Mutations in a nanobody designed against a Chloroflexota DUF4160 protein

The target is a DUF4160 domain-containing protein from Chloroflexota.

Target sequence: MSPTVLNRREHGFDVRIYTKDHAPAHVHVFNGDNEAKVSLDPIAVIDNWGFSNRDIKNILELILKYQARLLQVWDTYHPIRQEGDEDDSSE

Starting nanobody, numbered sequentially along the chain: EVQLVESGGGLVQPGGSLRLSCTASGMDVNSANVGWYRQAPGNQRELAATISSFGIIIYADSVKGRFTISRDKNTVYLQMNSLKPEDTAVYYCHLLYRDSSGRLRSYWGQGTQVTVSS

Backbone model:
Amino acid sequence: MSPTVLNRREHGFDVRIYTKDHAPAHVHVFNGDNEAKVSLDPIAVIDNWGFSNRDIKNILELILKYQARLLQVWDTYHPIRQEGDEDDSSE
Amino acid sequence: EVQLVESGGGLVQPGGSLRLSCTASGMDVNSANVGWYRQAPGNQRELAATISSFGIIIYADSVKGRFTISRDKNTVYLQMNSLKPEDTAVYYCHLLYRDSSGRLRSYWGQGTQVTVSS
């Protein structure tokens, strides 16, 4: 499951959080055939597949603008729980 | 493997300037994602400025026009002008890159205190 948190129509890029991804907190950013993987804290480009430098600048500014919301959504799907993590505790 | 040493923090009056430096031992920082982050007491660490590995520069709105990030050889700089009390924080440099084996490496400095106070 990969809910779109910021959509391309409104923001120029689809920004998705995958529910089965690992820490550190990051997003996948799409437009057309292009994809980038961007960490949220710190904000940095991890990987870029096809985006131009201008696109990356726009992506980073978008992520910075919505960082708090994106982290809140990340935490919804990847909660750090004091009572124990369901999947990690099975190991 | 990489050690980051920050310097240049201190106490300054409002309107003053400081220049922060972050030296990365054993590494040319021009090919890495580098950044300056800050954390005031009780707050989350937040981005002040970053340069991507391919040269894209982003500033937080709160510092835009007053701060300038740059890098040269193994050192990352933050020139901070027109300082305000709300700029008071511990400033951290950060380095993110893929090493020669393809592994993602992330390093934080220990932080340098900047205090802007009359």

All structures and binding changes described here are computational predictions, not measurements.

Design 1 combines three nanobody mutations: F54->N in CDR2, and H94->K and R98->I in CDR3. F54 rests against target N53 and I56, H94 lies on target P42, and R98 forms a salt bridge with target D47. Predicted affinity shows a large decline from the starting design, which remains the incumbent. The variant has no reliable binding pose. Losing both an aromatic contact and a charge pair could explain this, but the three effects cannot be separated.

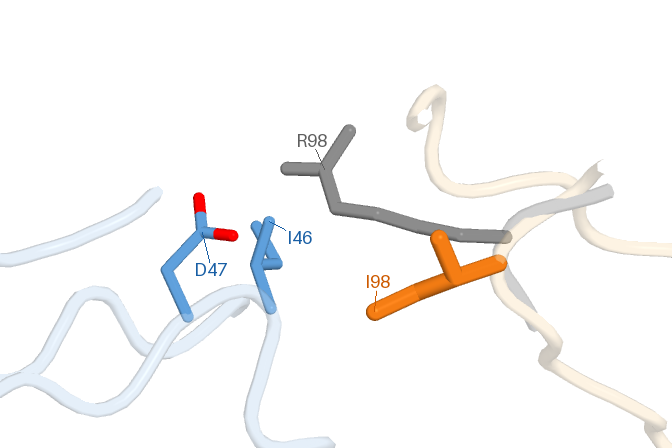
R98->I overlaid on the earlier pose near target I46 and D47, with the old side chain gray, the new one orange and target residues blue. Throughout, dashed lines are the polar contacts of just the one model drawn; some don't hold up in repeat predictions, and the text doesn't count them.

Design 2 makes I57->V in CDR2, where the isoleucine hydrogen-bonds through its backbone to target K57. The prediction is that I57->V leaves binding essentially unchanged, and the incumbent stays. Valine keeps the hydrogen bond. A main-chain contact is presumably indifferent to the loss of one side-chain carbon.

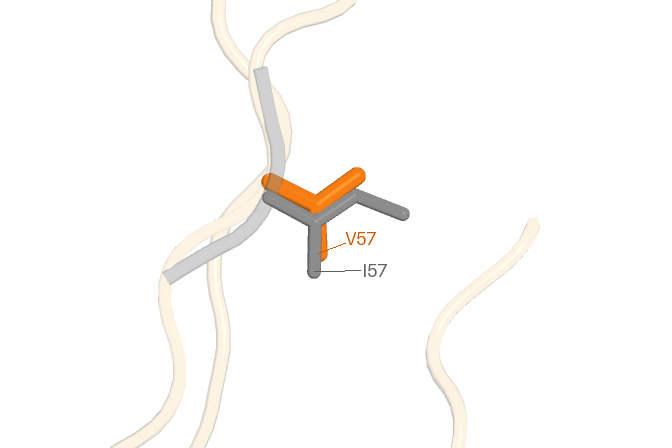
I57->V, with no target residue near enough to be drawn.

Design 3 carries T50->L and Y59->A in CDR2 and L104->M in CDR3. T50 and Y59 only graze target I43 and L64, respectively, while L104 sits against target I46. The variant is annotated as lowering predicted affinity and is set aside. L50 now presses on target I43, A59 remains marginal, and M104 still meets target I46. Nanobody R98 gains a hydrogen bond to the backbone of target I46, while F54 loses target I56. These mixed changes do not clearly explain the decline.

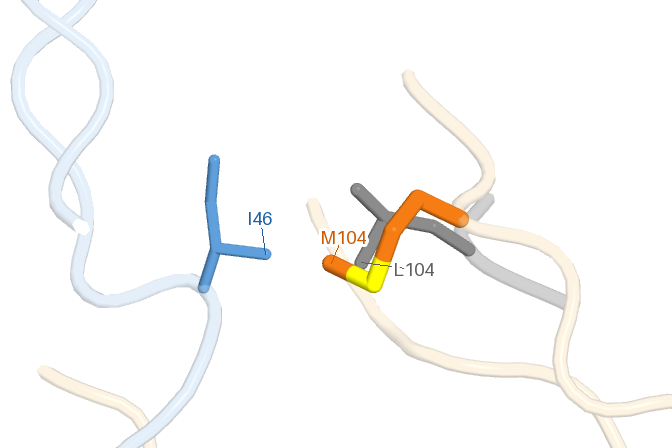
L104->M beside target I46.

Design 4 combines N33->R in CDR1 with T50->A and R98->I. N33 lies against target A44 and hydrogen-bonds to the backbone of target V45, T50 brushes target I43, and R98 pairs with target D47. Modelled affinity falls far below that of the incumbent, which is retained. No dependable pose emerges. Arginine may be too long for the place asparagine occupies against the target strand, although the salt bridge is removed at the same time.

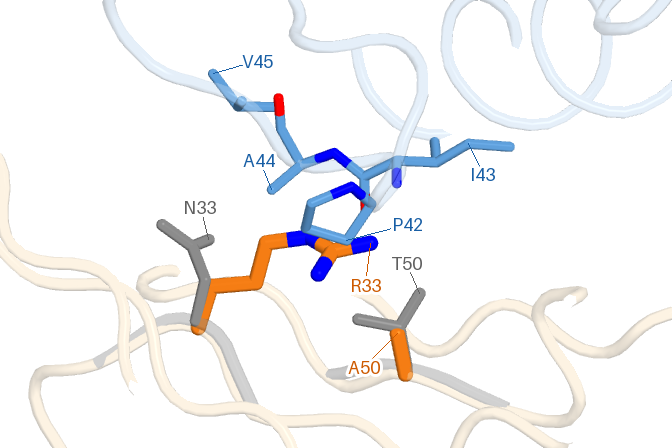
N33->R and T50->A overlaid on the earlier pose, with target P42, I43, A44 and V45.

Design 5 tests I58->H in CDR2. The isoleucine nestles against K57, L60 and E61 on a target helix. The mutation is expected to weaken binding greatly and is not kept. The complex cannot be placed with confidence. A polar imidazole ring is probably a poor substitute for a branched hydrocarbon against leucine and the aliphatic stems of lysine and glutamate.

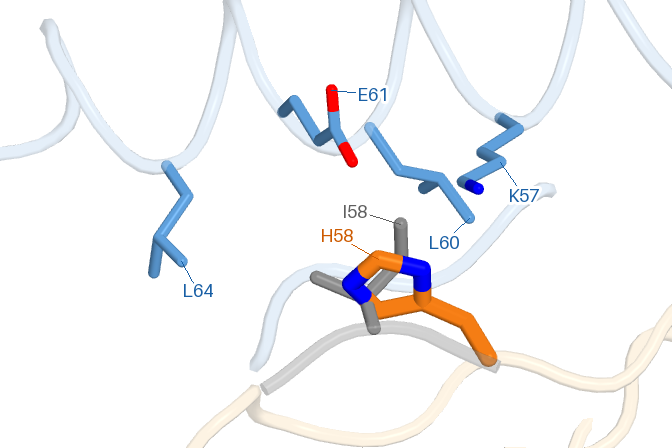
I58->H with target K57, L60, E61 and L64.

Design 6 makes R98->L alone, replacing the partner of target D47. This variant is classed as strongly affinity-lowering in the prediction, so R98 stays. Leucine finds no consistent contact with the target, and nanobody F54 again loses target I56. The likely cause is that a shorter, uncharged side chain can neither reach nor pair with the aspartate.

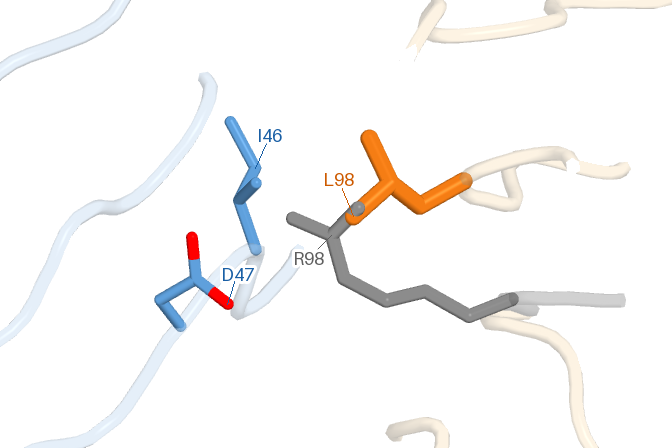
R98->L near target I46 and D47.

Design 7 introduces I56->Y in CDR2, where the isoleucine leans on N53 and K57 of the target helix. Predicted affinity drops steeply from the incumbent, and the mutation is discarded. The variant lacks a credible pose. A long, rigid aromatic side chain may not fit where the loop runs close to the helix.

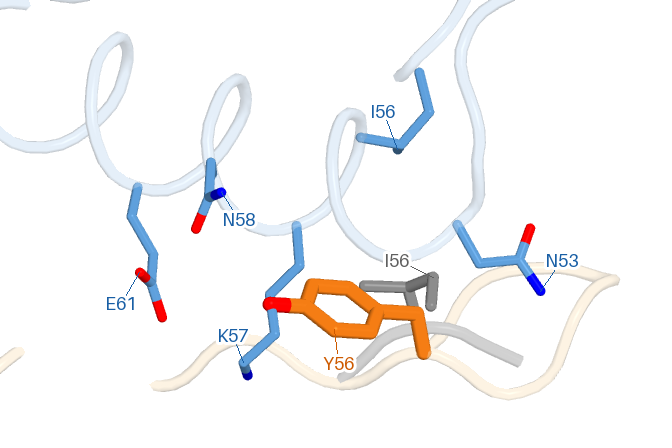
I56->Y overlaid on the earlier pose, with target N53, I56, K57, N58 and E61.

Design 8 joins F54->M, I57->D and R98->N. In the incumbent, F54 contacts target N53 and I56, the I57 backbone bonds to target K57, and R98 pairs with target D47. Together the mutations are predicted to leave binding about the same, and none is carried forward. M54 touches target N48 and I56. D57 keeps the backbone bond and adds a salt bridge to target K57, while N98 hydrogen-bonds to the backbone of target I46. Nanobody L96 also reaches target A44. These gains plausibly offset the lost pairing with target D47.

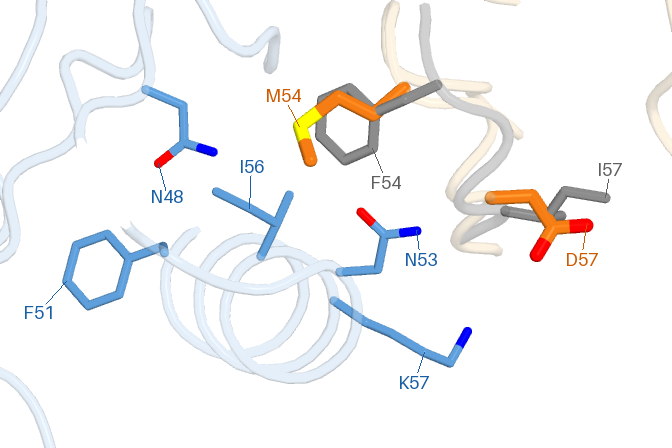
F54->M and I57->D with target N48, F51, N53, I56 and K57.

Design 9 makes R98->G, removing the side chain that pairs with target D47. The variant is annotated as sharply lowering computed affinity, and the incumbent stands. Glycine makes no lasting target contact, and nanobody F54 parts from target I56. Since leucine and glycine fare alike, the missing salt bridge is a likelier cause than crowding by the replacement.

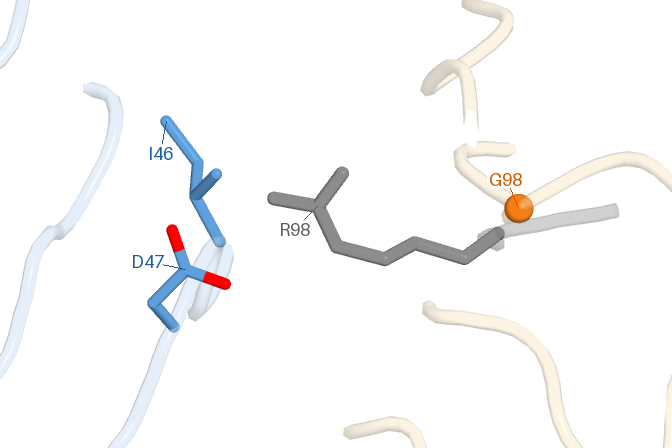
R98->G near target I46 and D47.

Design 10 makes L104->I in CDR3, where the leucine contacts target I46. Predicted affinity improves over the incumbent, and this design takes its place. I104 still meets target I46, and nanobody L96 now settles on target P42 and A44. The β-branched side chain may seat CDR3 better against the strand and the loop before it. Nanobody F54 loses target I56 here too, so that loss alone is unlikely to explain the earlier declines.

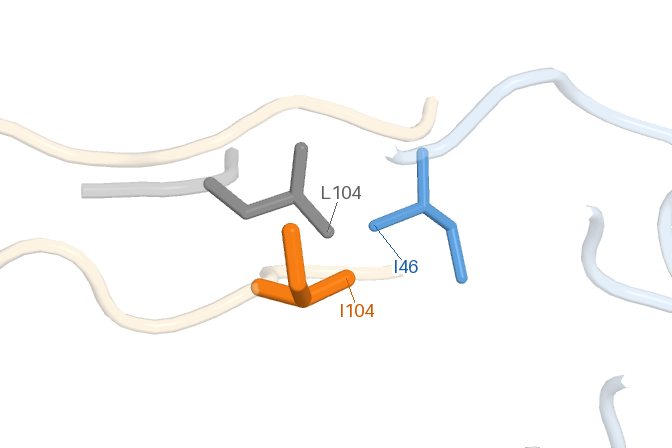
L104->I beside target I46.

Design 11 adds I56->Y, Y59->F and R98->K to the new incumbent. Nanobody I56 touches target N53, I56 and K57, Y59 skims target L64, and R98 pairs with target D47. The expectation is that these mutations weaken binding severely, and they are dropped. No trustworthy pose is found. I56->Y is similarly damaging alone in design 7, so this result says little about whether lysine can stand in for arginine.

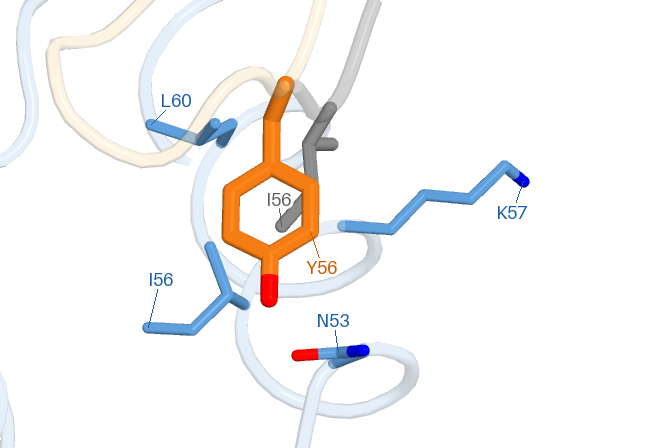
I56->Y with target N53, I56, K57 and L60.

Design 12 tests R98->N by itself, again replacing the arginine paired with target D47. The variant is classed as greatly lowering predicted affinity and is not adopted. N98 makes only glancing contact with target I46, without the hydrogen bond seen in design 8. Its tolerance there probably depends on the accompanying mutations, perhaps the salt bridge from D57, although the two backgrounds also differ at position 104.

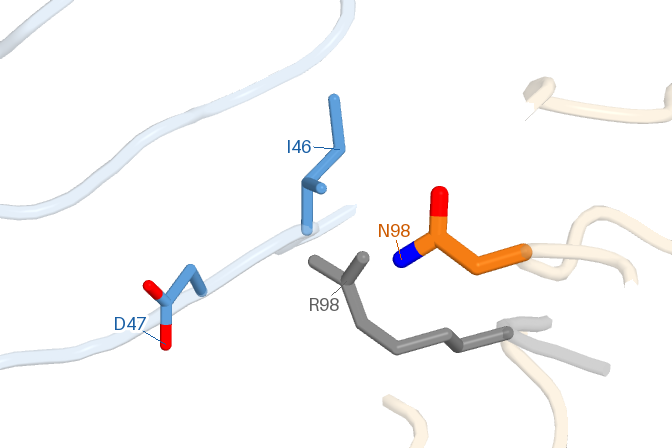
R98->N near target I46 and D47.

Design 13 introduces S53->Y in CDR2, where the serine has no regular contact with the target. Modelled affinity rises above the incumbent's, and the mutation is carried forward. Y53 lies against target V45, and nanobody F54 regains target I56. The aromatic ring appears to span a gap that serine cannot, covering a hydrophobic side chain on the target strand.

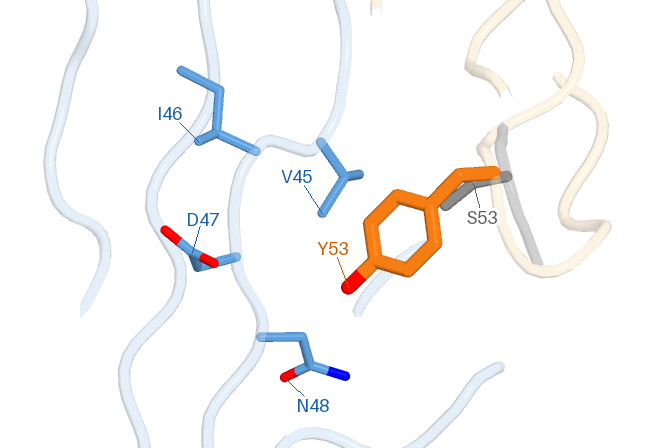
S53->Y with target V45, I46, D47 and N48.

Design 14 combines F54->L and I56->V in CDR2 with L96->F in CDR3. At this stage F54 contacts target V45 and I56, nanobody I56 contacts target N53 and K57, and L96 contacts target P42 and A44. The set is predicted to strengthen binding and becomes the incumbent. F96 spreads across target P24, S39, P42, A44 and I46. L54 meets target N48 and I56, and V56 meets target N53, I56 and K57. Elsewhere on the nanobody, S52 gains target V45, while I58 loses target K57 and I104 loses target I46. The broad, mostly nonpolar footprint of F96 is an attractive explanation, but no variant separates it from the two smaller CDR2 side chains.

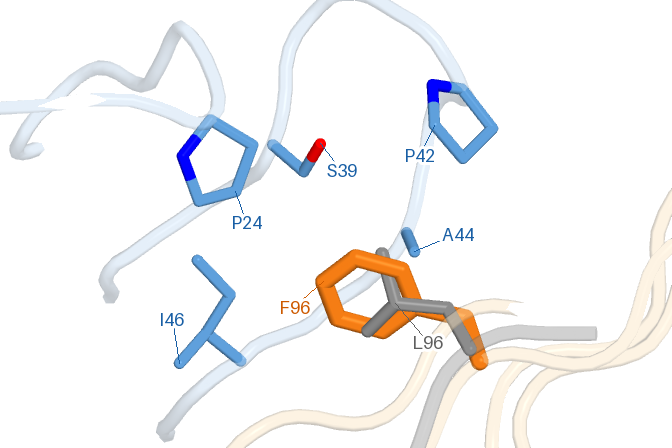
L96->F with target P24, S39, P42, A44 and I46.

Design 15 makes Y53->A, removing the ring that rests on target V45. The variant is annotated as affinity-lowering in the prediction, and Y53 is retained. Alanine has no persistent target contact, and nanobody S52 also loses target V45. A new salt bridge between framework R45 and target D41 does not make up the difference. Together with design 13, this suggests that position 53 needs enough bulk to reach the valine.

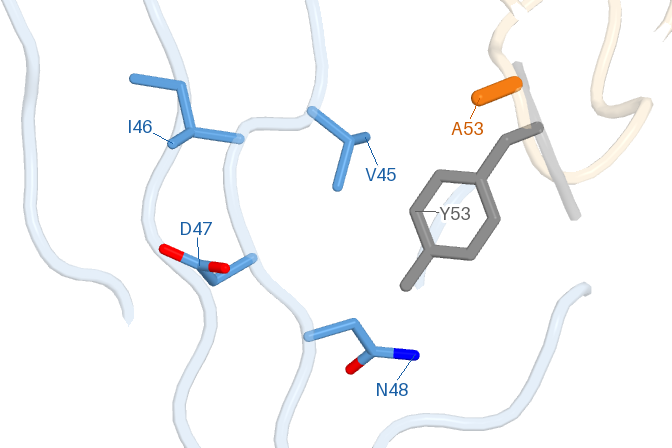
Y53->A with target V45, I46, D47 and N48.

Design 16 tests L54->Q, where the leucine sits against target N48 and I56. Predicted affinity shows no real departure from the incumbent, which keeps L54. Glutamine exchanges those contacts for a hydrogen bond to target N48. The site offers both a polar and a nonpolar partner, so the trade is probably about even.

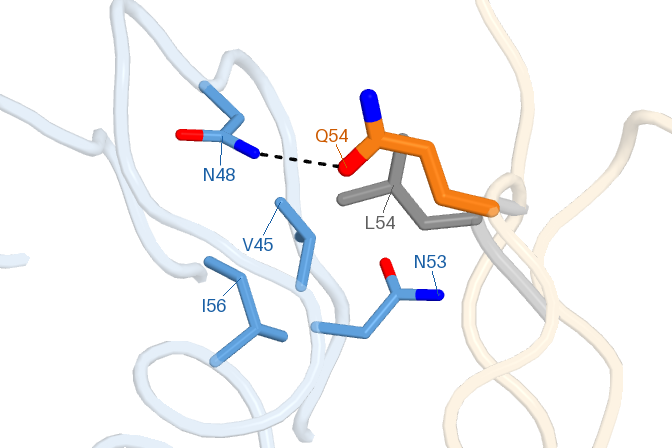
L54->Q with target V45, N48, N53 and I56.

Design 17 combines N33->I, I57->Y and I58->K. N33 contacts target A44 and the backbone of target V45, the I57 backbone bonds to target K57, and I58 rests on target L60, E61 and L64. The combination is expected to weaken binding drastically and is not kept. It yields no convincing pose. Isoleucine cannot form a side-chain hydrogen bond at position 33, and lysine brings a charge to a largely nonpolar patch, echoing the polar substitution in design 5. Either could contribute, as could the tyrosine.

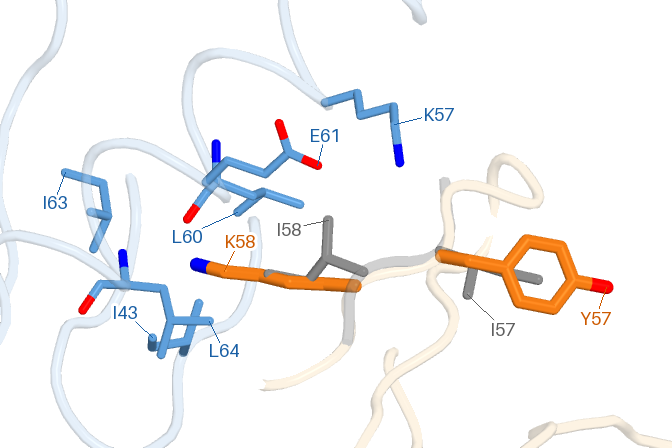
I58->K and I57->Y overlaid on the earlier pose, with target I43, K57, L60, E61, I63 and L64.

The best design overall is design 14, which differs from the start by S53->Y, F54->L, I56->V, L96->F and L104->I. Its interface is modelled with confidence, and its predicted binding is far better than that of the starting nanobody.

Final sequence: EVQLVESGGGLVQPGGSLRLSCTASGMDVNSANVGWYRQAPGNQRELAATISYLGVIIYADSVKGRFTISRDKNTVYLQMNSLKPEDTAVYYCHLFYRDSSGRIRSYWGQGTQVTVSS

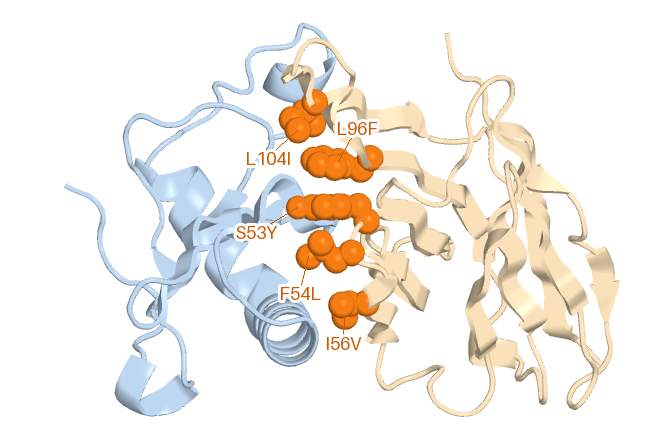
The final complex, with the target pale blue, the nanobody pale orange and side chains that differ from the start shown as orange spheres.

Against this target, the predictions favor hydrophobic coverage of a strand, its preceding loop and a nearby helix, supported by a few polar contacts. On the strand and loop, they favor a large side chain such as tyrosine at nanobody position 53 over target V45, and isoleucine over leucine at position 104. Phenylalanine at position 96 covers the patch around target P42, A44 and I46, although its benefit is seen only alongside other mutations. Nanobody N33 and framework Y37 bond to the target backbone, H94 and framework W108 flank target P42, and framework L47 meets target L64. None of these five is tested alone.

Along the helix, the predictions favor compact aliphatic residues: valine or isoleucine at nanobody position 56, and isoleucine at position 58 against target L60, E61 and L64. There is more freedom at position 54, where leucine and glutamine are comparable, and at position 57, which binds through its backbone. Arginine is favored at position 98 for its salt bridge to target D47. The changes to avoid are an uncharged residue at 98 without compensating contacts, tyrosine at 56, histidine and possibly other polar residues at 58, and a small side chain at 53.